A surface that interleaves hydrocarbon with charge poses a double problem: a binder has to cover the oily patches while finding partners for the polar groups it removes from water. The site considered here, on a SAM-dependent methyltransferase from Actinomycetes, was of that kind, and its partner was a helical minibinder of 66 residues. Every structure and binding verdict below came from computation rather than experiment.

Target sequence: MSTFSFLDEKTIAYVVSSCTPPDAVVSSLIEDTAKVGELAEMLTPIEQAGFLHLIAKLVAPKTVIDVGTFTGLSSLAFARGLAPGGRVITCDVTEDWVGIARKHWEMAGVADRIEFKLGPGRKTLPGLVGEGEADLVFIDADKTSYPYYIDAVTPMLRSGGLLILDNVLLHGSVAAPEDVEEDLPRYAAEVVAGVNAKLAVDERFETVMLPIADGVTLARKK

Starting binder: MKTIVDIQFETVEEIAKQQDSVKDTLEYLNSLQESNDLEDWKTFHDHQIYFTLFGKIKKLREEREQ

In silico complex, binder last:
Amino acid sequence: MSTFSFLDEKTIAYVVSSCTPPDAVVSSLIEDTAKVGELAEMLTPIEQAGFLHLIAKLVAPKTVIDVGTFTGLSSLAFARGLAPGGRVITCDVTEDWVGIARKHWEMAGVADRIEFKLGPGRKTLPGLVGEGEADLVFIDADKTSYPYYIDAVTPMLRSGGLLILDNVLLHGSVAAPEDVEEDLPRYAAEVVAGVNAKLAVDERFETVMLPIADGVTLARKK
Amino acid sequence: MKTIVDIQFETVEEIAKQQDSVKDTLEYLNSLQESNDLEDWKTFHDHQIYFTLFGKIKKLREEREQ
């Protein structure tokens, strides 16, 4: 039994089967992502992608900042919820898999509404959009930079806008970092636990953590 | 046979062996973001992969071996 999953396999399967099934585009994206081997484990789980899409539909954003592109599932999910004339700006430090992303953005008819930015978030995020311009920010990149990324994007996020953080549980290690055998993963668990603790008391936000996949934090900017 | 993930994990672990502490390792890895060299960004990405996937991949491989 995996401590990474907070649900057993039968219950996860029931949850997935109780969601709207992936359409042909999302199914094709998942299939192409599986071809990259073990790196496919970075792909947003289908129930989380459905959650992100519904959030986007409810927000109807004009501007989304998506930090971490990989094969493009999150950017696709957000783009399909955009307000008319809206856009997604998706950032990644590598372009190795953006070809999979672009293929599927084109298949979905949203490619002209998604802009890809290559570079480390420390270079791409400052001033990426104007103050208060972003309606929704999703952070799914290097975990030890989360404090910097939060500070960089917060001025660009509008009052009432939504900040979403992925992988906030690191397979449960944040709850007991001392139980992690390896030095680097233990330190990473300590850093993310610190981020979670600071965000929980940050008066700029109303914050909820959900145990979906590897943990998702929703932080609504006041 | 080494996978891409094996190579990425080894890159991070070899850097860690060359540093005096875990803190110094993270400082070095994070400093690669300041570079304009694509090879430095590639190494920085390896650290992102490491921290996102290490526990998950370790567990998946252990389950396959059972």
């Amino acid at each position: 039994m995996s401590t990474f999953s907070f649900l057993d396999e039968k219950t996860i399967a029931y949850v997935v089967s109780s969601c709207t099934p992936p359409d042909a585009v999302v199914s094709s994206l998942i299939e192409d992502t599986a071809k990259v081997g073990e790196l496919a484990e970075m792909l947003t789980p289908i129930e989380q992608a459905g959650f992100l899409h519904l959030i986007a539909k409810l927000v109807a954003p004009k501007t989304v900042i998506d930090v971490g592109t990989f094969t493009g599932l999150s950017s696709l999910a957000f783009a399909r919820g955009l307000a008319p004339g809206g856009r997604v700006i998706t950032c990644d430090v590598t372009e190795d898999w953006v070809g999979i992303a672009r293929k599927h953005w084109e298949m979905a008819g949203v490619a002209d509404r998604i802009e890809f930015k290559l570079g480390p978030g420390r270079k791409t995020l400052p001033g990426l959009v104007g103050e208060g311009e972003a309606d929704l920010v999703f952070i799914d990149a290097d975990k030890t930079s989360y404090p910097y990324y939060i500070d960089a994007v917060t001025p660009m996020l509008r009052s009432g806008g939504l900040l979403i953080l992925d992988n906030v549980l690191l397979h449960g290690s944040v709850a007991a970092p001392e139980d992690v055998e390896e030095d680097l993963p233990r330190y990473a668990a300590e850093v993310v636990a610190g981020v979670n603790a600071k965000l929980a008391v940050d008066e700029r936000f109303e914050t909820v953590m959900l145990p979906i996949a590897d943990g998702v934090t929703l932080a609504r900017k006041k | 046979m080494k996978t891409i993930v094996d190579i990425q994990f080894e890159t991070v672990e070899e850097i860690a062996k060359q540093q005096d502490s875990v803190k110094d390792t993270l400082e070095y890895l994070n400093s690669l973001q300041e570079s304009n060299d694509l090879e430095d960004w590639k190494t920085f990405h390896d650290h992102q992969i490491y921290f996102t996937l290490f526990g998950k991949i370790k567990k998946l491989r252990e389950e396959r071996e059972q």

The binder's third helix made most of the contacts, meeting the target around Val93, Asp142, Pro185 and the acidic pair Glu38 and Glu41. Its second helix lay against the target's Pro120, Leu184 and Tyr187. Each mutant was built from and compared with the baseline, the best design up to that point.

In silico, the S35D mutant's affinity fell far below the baseline's. The binder's Ser35, in a loop, had only grazed the target's Lys123. Although aspartate might seem a natural partner for lysine, the mutant could not be placed reliably on the target, leaving no contacts to explain the loss.

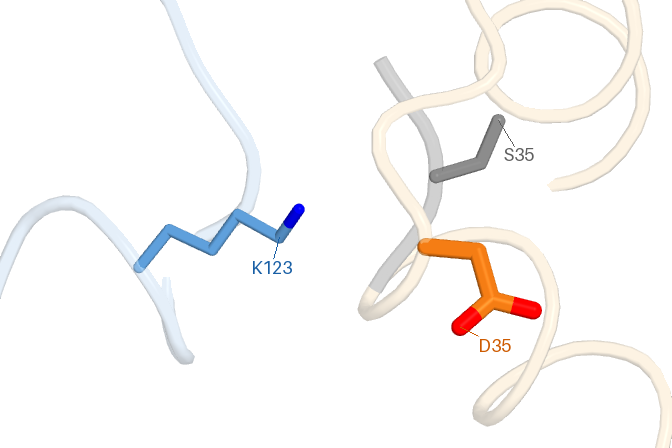
The S35D swap beside the target's Lys123, with the old side chain gray, the new one orange and the target blue. Dashes in these pictures mark polar contacts in a single prediction; a bond that most other predictions lack is treated as absent in the text.

The binder bearing S35T was predicted to stick about as well as the baseline. Threonine preserved the hydroxyl group and the glancing contact with the target's Lys123. A little packing was lost along the third helix, and serine was retained.

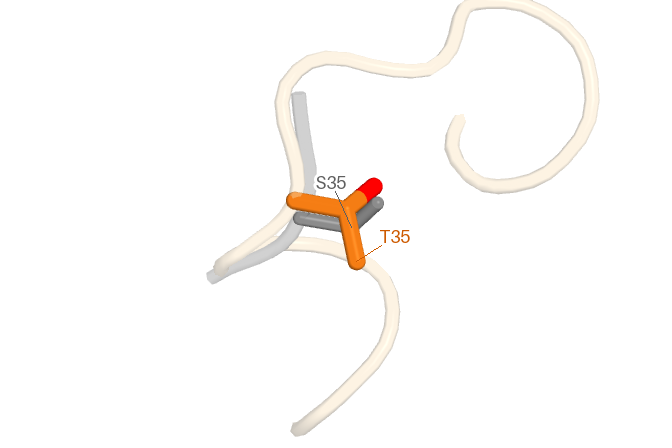
The binder's S35T swap in close-up.

Per the model, S35L probably lowered affinity sharply. No dependable bound arrangement emerged. Taken together, the swaps suggested that this loop position suited a small hydroxyl-bearing residue, perhaps for the sake of the loop's own shape.

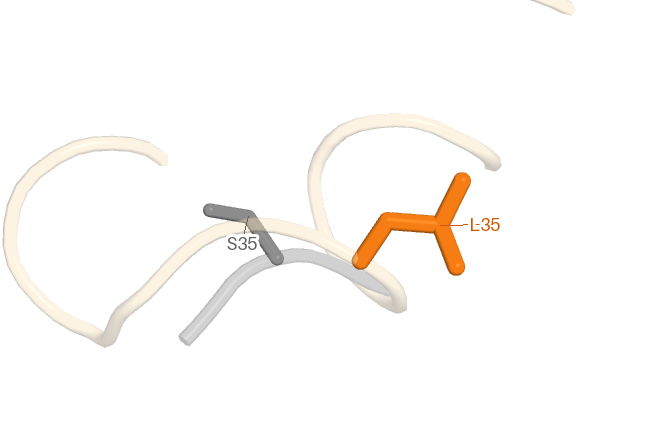
The binder's S35L swap in close-up.

With I57V in place, the modelled binder appeared to underperform the baseline. Its Ile57 had rested against the target's Glu38 and Glu41, whereas valine, one carbon shorter, made no lasting contact. The binder's neighboring Lys56 also lost its hydrogen bond to the Glu41 backbone. Glutamate has a hydrocarbon stem as well as a charge, and isoleucine's extra reach probably exploited it.

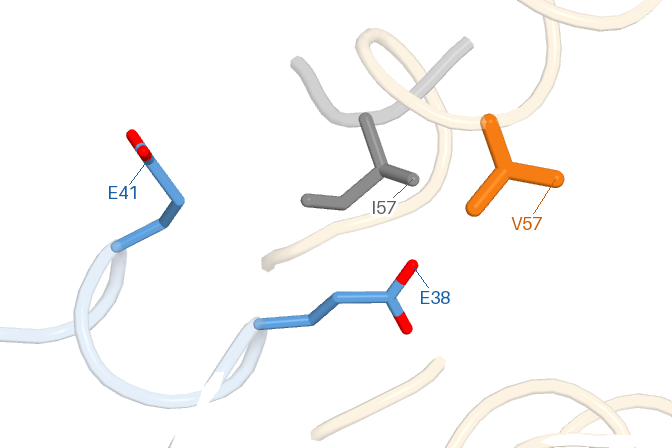
The I57V swap with the target's Glu38 and Glu41.

Relative to the baseline, G55L was predicted to favor complex formation. The binder's Gly55 had scarcely reached the target's His171, while leucine settled against the target's Pro185. Added nonpolar contact and a better helix-forming residue plausibly outweighed the loss of a salt bridge from the binder's Arg64 to the target's Glu38. This mutant became the baseline.

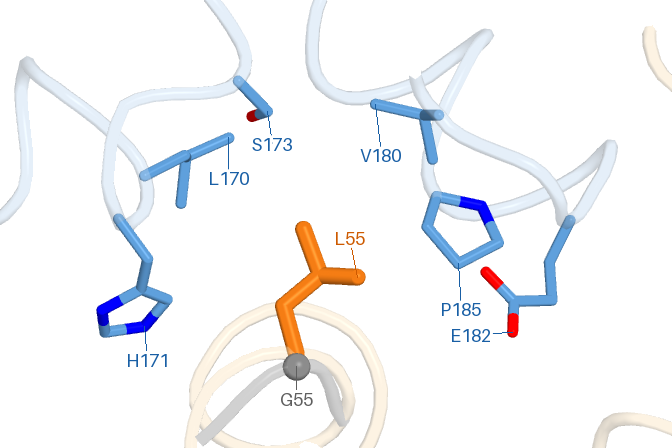
The G55L swap among target residues including His171, Glu182 and Pro185.

Introducing H45Y greatly decreased the computed affinity. The binder's His45 had lain against the target's Val93, Thr94 and Trp97, but the mutant had no trustworthy placement. The larger ring may have been hard to accommodate in this particular sequence, although no contacts established that. Histidine stayed.

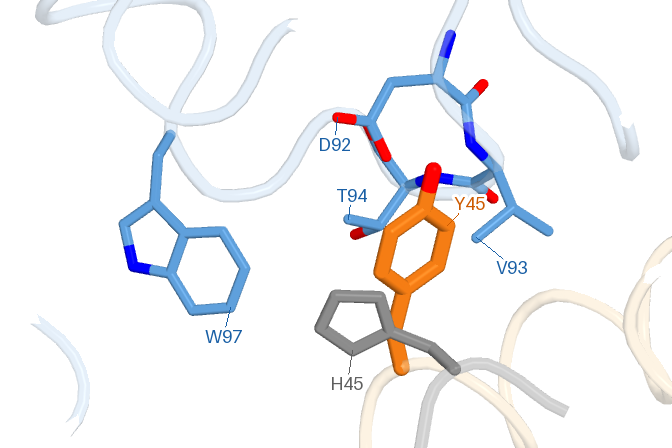
The H45Y swap, overlaid on the baseline's pose, near the target's Val93, Thr94 and Trp97.

The Q8F mutant's affinity declined in silico. Phenylalanine packed against the target's Leu39, which the binder's Gln8 had only brushed. Elsewhere, however, hydrogen bonds from the binder's Gln33 and His47 to the target's Tyr149 and Thr144 disappeared. The local gain may have cost a better fit across the interface, and the swap was dropped.

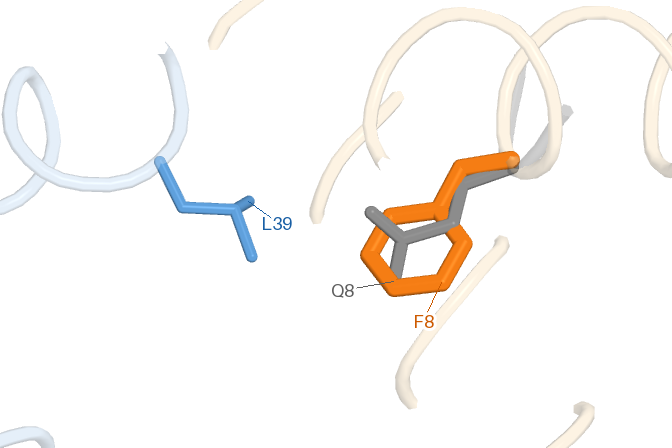
The Q8F swap with the target's Leu39.

The binder bearing both L26V and I49V was expected to stick far better than the baseline. Its Val26 kept leucine's contacts with the target's Thr144 and Tyr187, while its Val49 held the target's Leu39 but gave up Met42. The binder's Asn30 gained hydrogen bonds to the target's Thr144 and Ser145. Smaller side chains may have let the helices seat more closely, but neither swap could be credited alone. Both were carried forward.

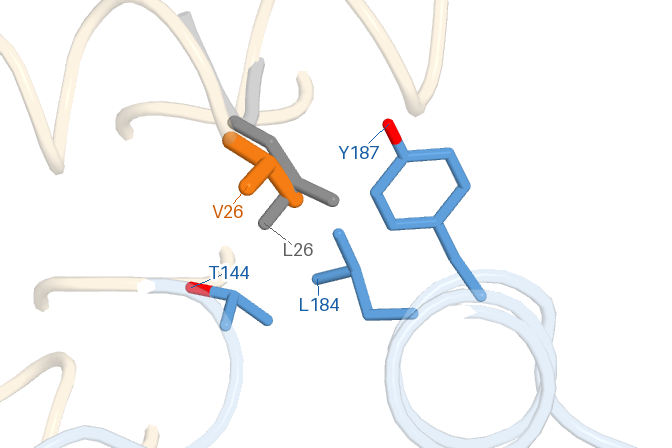
The L26V swap with the target's Thr144, Leu184 and Tyr187.

According to the model, F51T probably boosted affinity. The binder's Phe51 had covered the target's Thr144, Leu184, Pro185 and Ala188. Threonine packed against the target's Lys143 and Ala188 and hydrogen-bonded to Asp142 and the Lys143 backbone, while the binder's Gln48 gained a bond to the Asp142 backbone. Satisfying these polar groups was apparently worth more than the ring's broad cover. Thr51 joined the baseline.

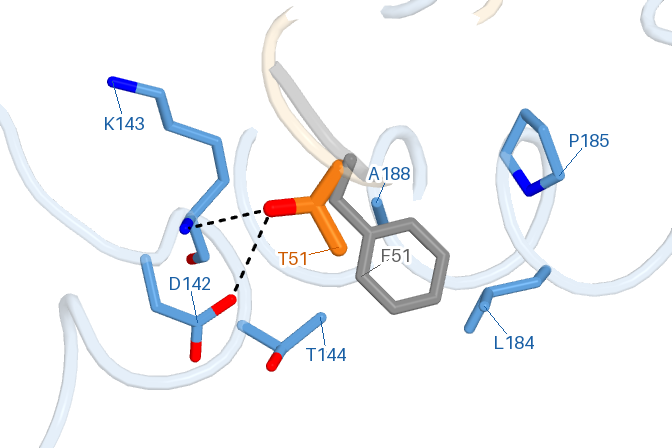
The F51T swap among target residues including Asp142, Lys143 and Ala188.

With R61F in place, the binder appeared in the calculations to fall far short of the baseline. Its Arg61 had formed a salt bridge with the target's Glu38, which the uncharged ring hardly touched. The hydrogen bonds from the binder's Thr51 vanished too, suggesting that the charge pair helped position the whole helix.

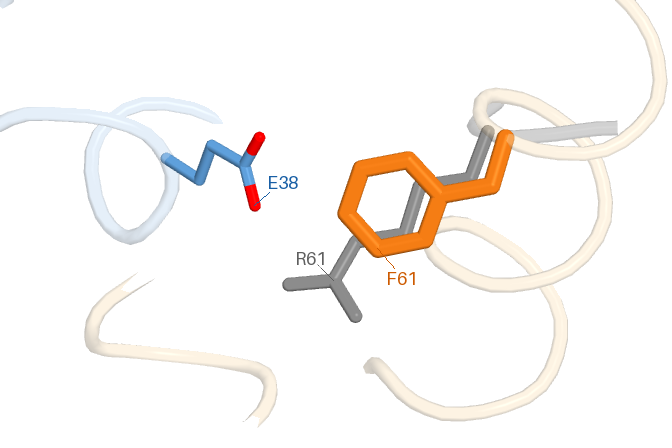
The R61F swap with the target's Glu38.

Against the baseline, H45Q together with K56H seemed to disfavor the modelled complex strongly. The binder's Gln45 retained contact with the target's Val93 but lost Thr94. Its Lys56 had engaged the target's Glu41 through both a salt bridge and a backbone hydrogen bond; histidine still hydrogen-bonded to that residue but lost the bridge and contact with the target's Thr3. A shorter, largely neutral side chain was a plausible liability, though the two swaps' effects could not be separated.

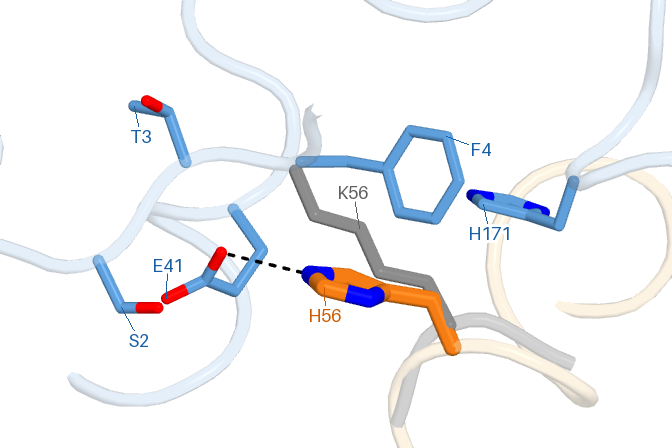
The K56H swap among target residues including Phe4, Glu41 and His171.

Introducing K56N and R61Y together decreased predicted affinity steeply. The binder's Asn56 hydrogen-bonded to the target's Glu41 and touched His171, but no longer reached Thr3 or Phe4. Its Tyr61 merely skimmed the target's Glu38. Both positions had lost their salt bridges, which likely mattered, although the blame could not be apportioned.

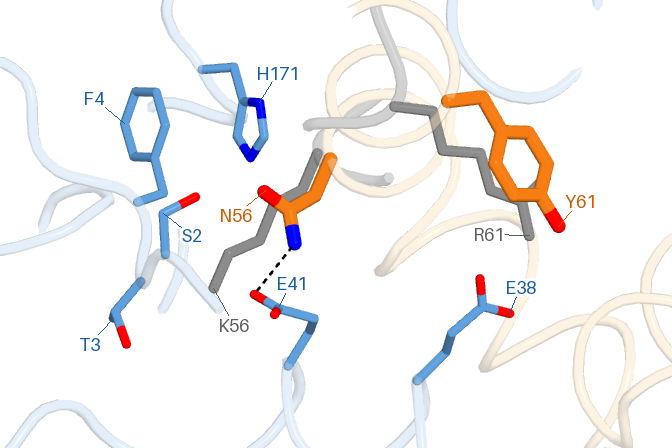
The K56N and R61Y swaps with target residues including Glu38, Glu41 and His171.

In silico, the F44D mutant's affinity dropped far below the baseline's. The binder's Phe44 had packed against the target's Val93, Pro120 and Asp142, and with aspartate no convincing complex formed. The swap removed a broad nonpolar face and may also have brought like charges together.

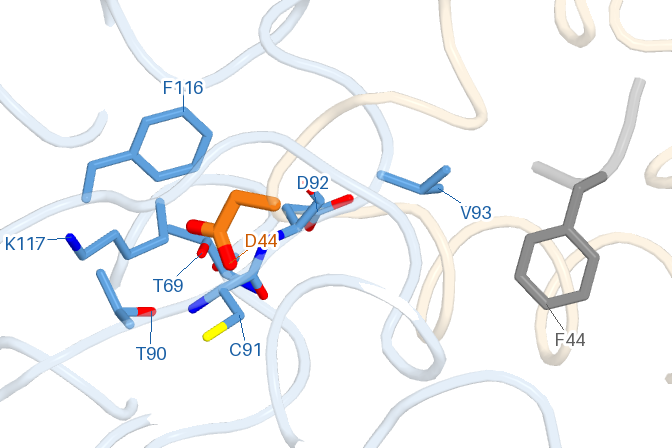
The F44D swap, overlaid on the baseline's pose, with target residues including Asp92, Val93 and Phe116.

The binder bearing F44N was predicted to stick far worse than the baseline. Its position on the target was likewise uncertain. Because asparagine is neutral, repulsion alone could not account for both results, and loss of the ring's packing was the simpler inference.

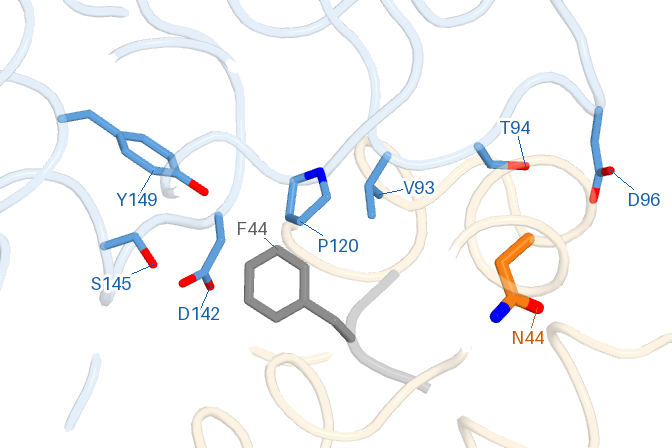
The F44N swap, overlaid on the baseline's pose, with target residues including Val93, Pro120 and Asp142.

Per the model, R61L probably weakened binding severely. Leucine could not reproduce the salt bridge to the target's Glu38, and no reliable complex was obtained. Aliphatic and aromatic replacements had thus both fared poorly, pointing to arginine's charge and reach as the useful properties.

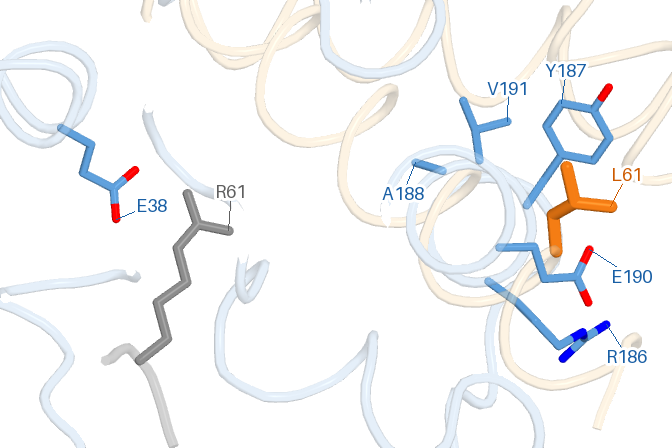
The R61L swap, overlaid on the baseline's pose, with target residues including Glu38, Arg186 and Tyr187.

With H45Y in place on the baseline that now carried Val26, Val49 and Thr51, the binder appeared to match that baseline in predicted affinity. Tyrosine kept histidine's packing against the target's Val93 and Thr94 and added a hydrogen bond to Trp97, without net benefit, so histidine remained. The same swap had been very costly earlier, so its tolerance evidently depended on the rest of the binder.

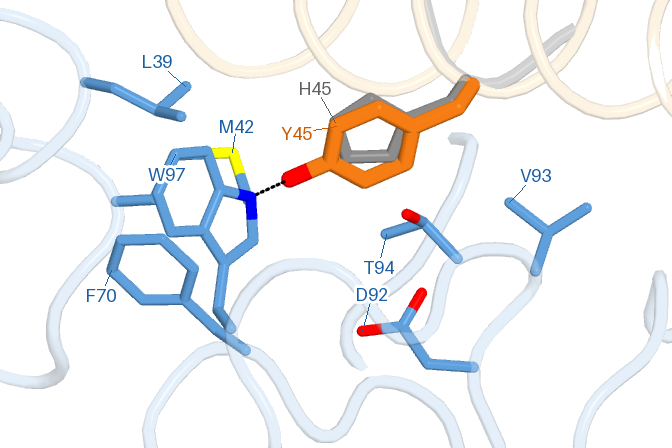
The H45Y swap among target residues including Val93, Thr94 and Trp97.

The best design overall combined L26V, I49V, F51T and G55L. It was predicted to bind far better than the start, with a confidently modelled interface.

Final binder: MKTIVDIQFETVEEIAKQQDSVKDTVEYLNSLQESNDLEDWKTFHDHQVYTTLFLKIKKLREEREQ

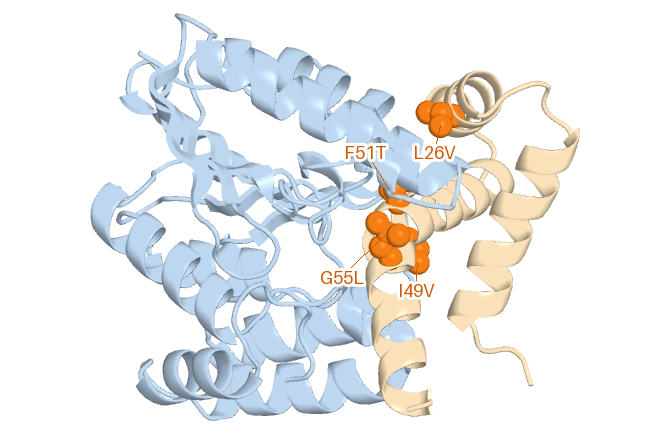
The whole final complex, with the target pale blue, the binder pale orange and side chains that differ from the start as orange spheres.

The predictions favored a binder whose third helix changed chemistry along with the surface beneath it. At one end, they favored aromatic Phe44 against the target's Val93 and Pro120, beside the extensive but untested contacts of the binder's Trp41. Histidine was the safer choice at binder position 45, where tyrosine was tolerated in only one background. In the middle, they preferred a small hydrogen-bonding Thr51 facing the target's Asp142 and Lys143, a nonpolar Leu55 against its Pro185, and compact valines at binder positions 26 and 49, judged as a pair.

At the target's acidic Glu38 and Glu41, the predictions favored a long, positive Arg61, the full reach of Ile57 and probably Lys56, which was only replaced alongside other swaps. They argued against uncharged residues at binder position 61, small polar ones at 44, aspartate or leucine in place of serine or threonine at 35, and phenylalanine at 8, where extra nonpolar contact came with lost hydrogen bonds elsewhere.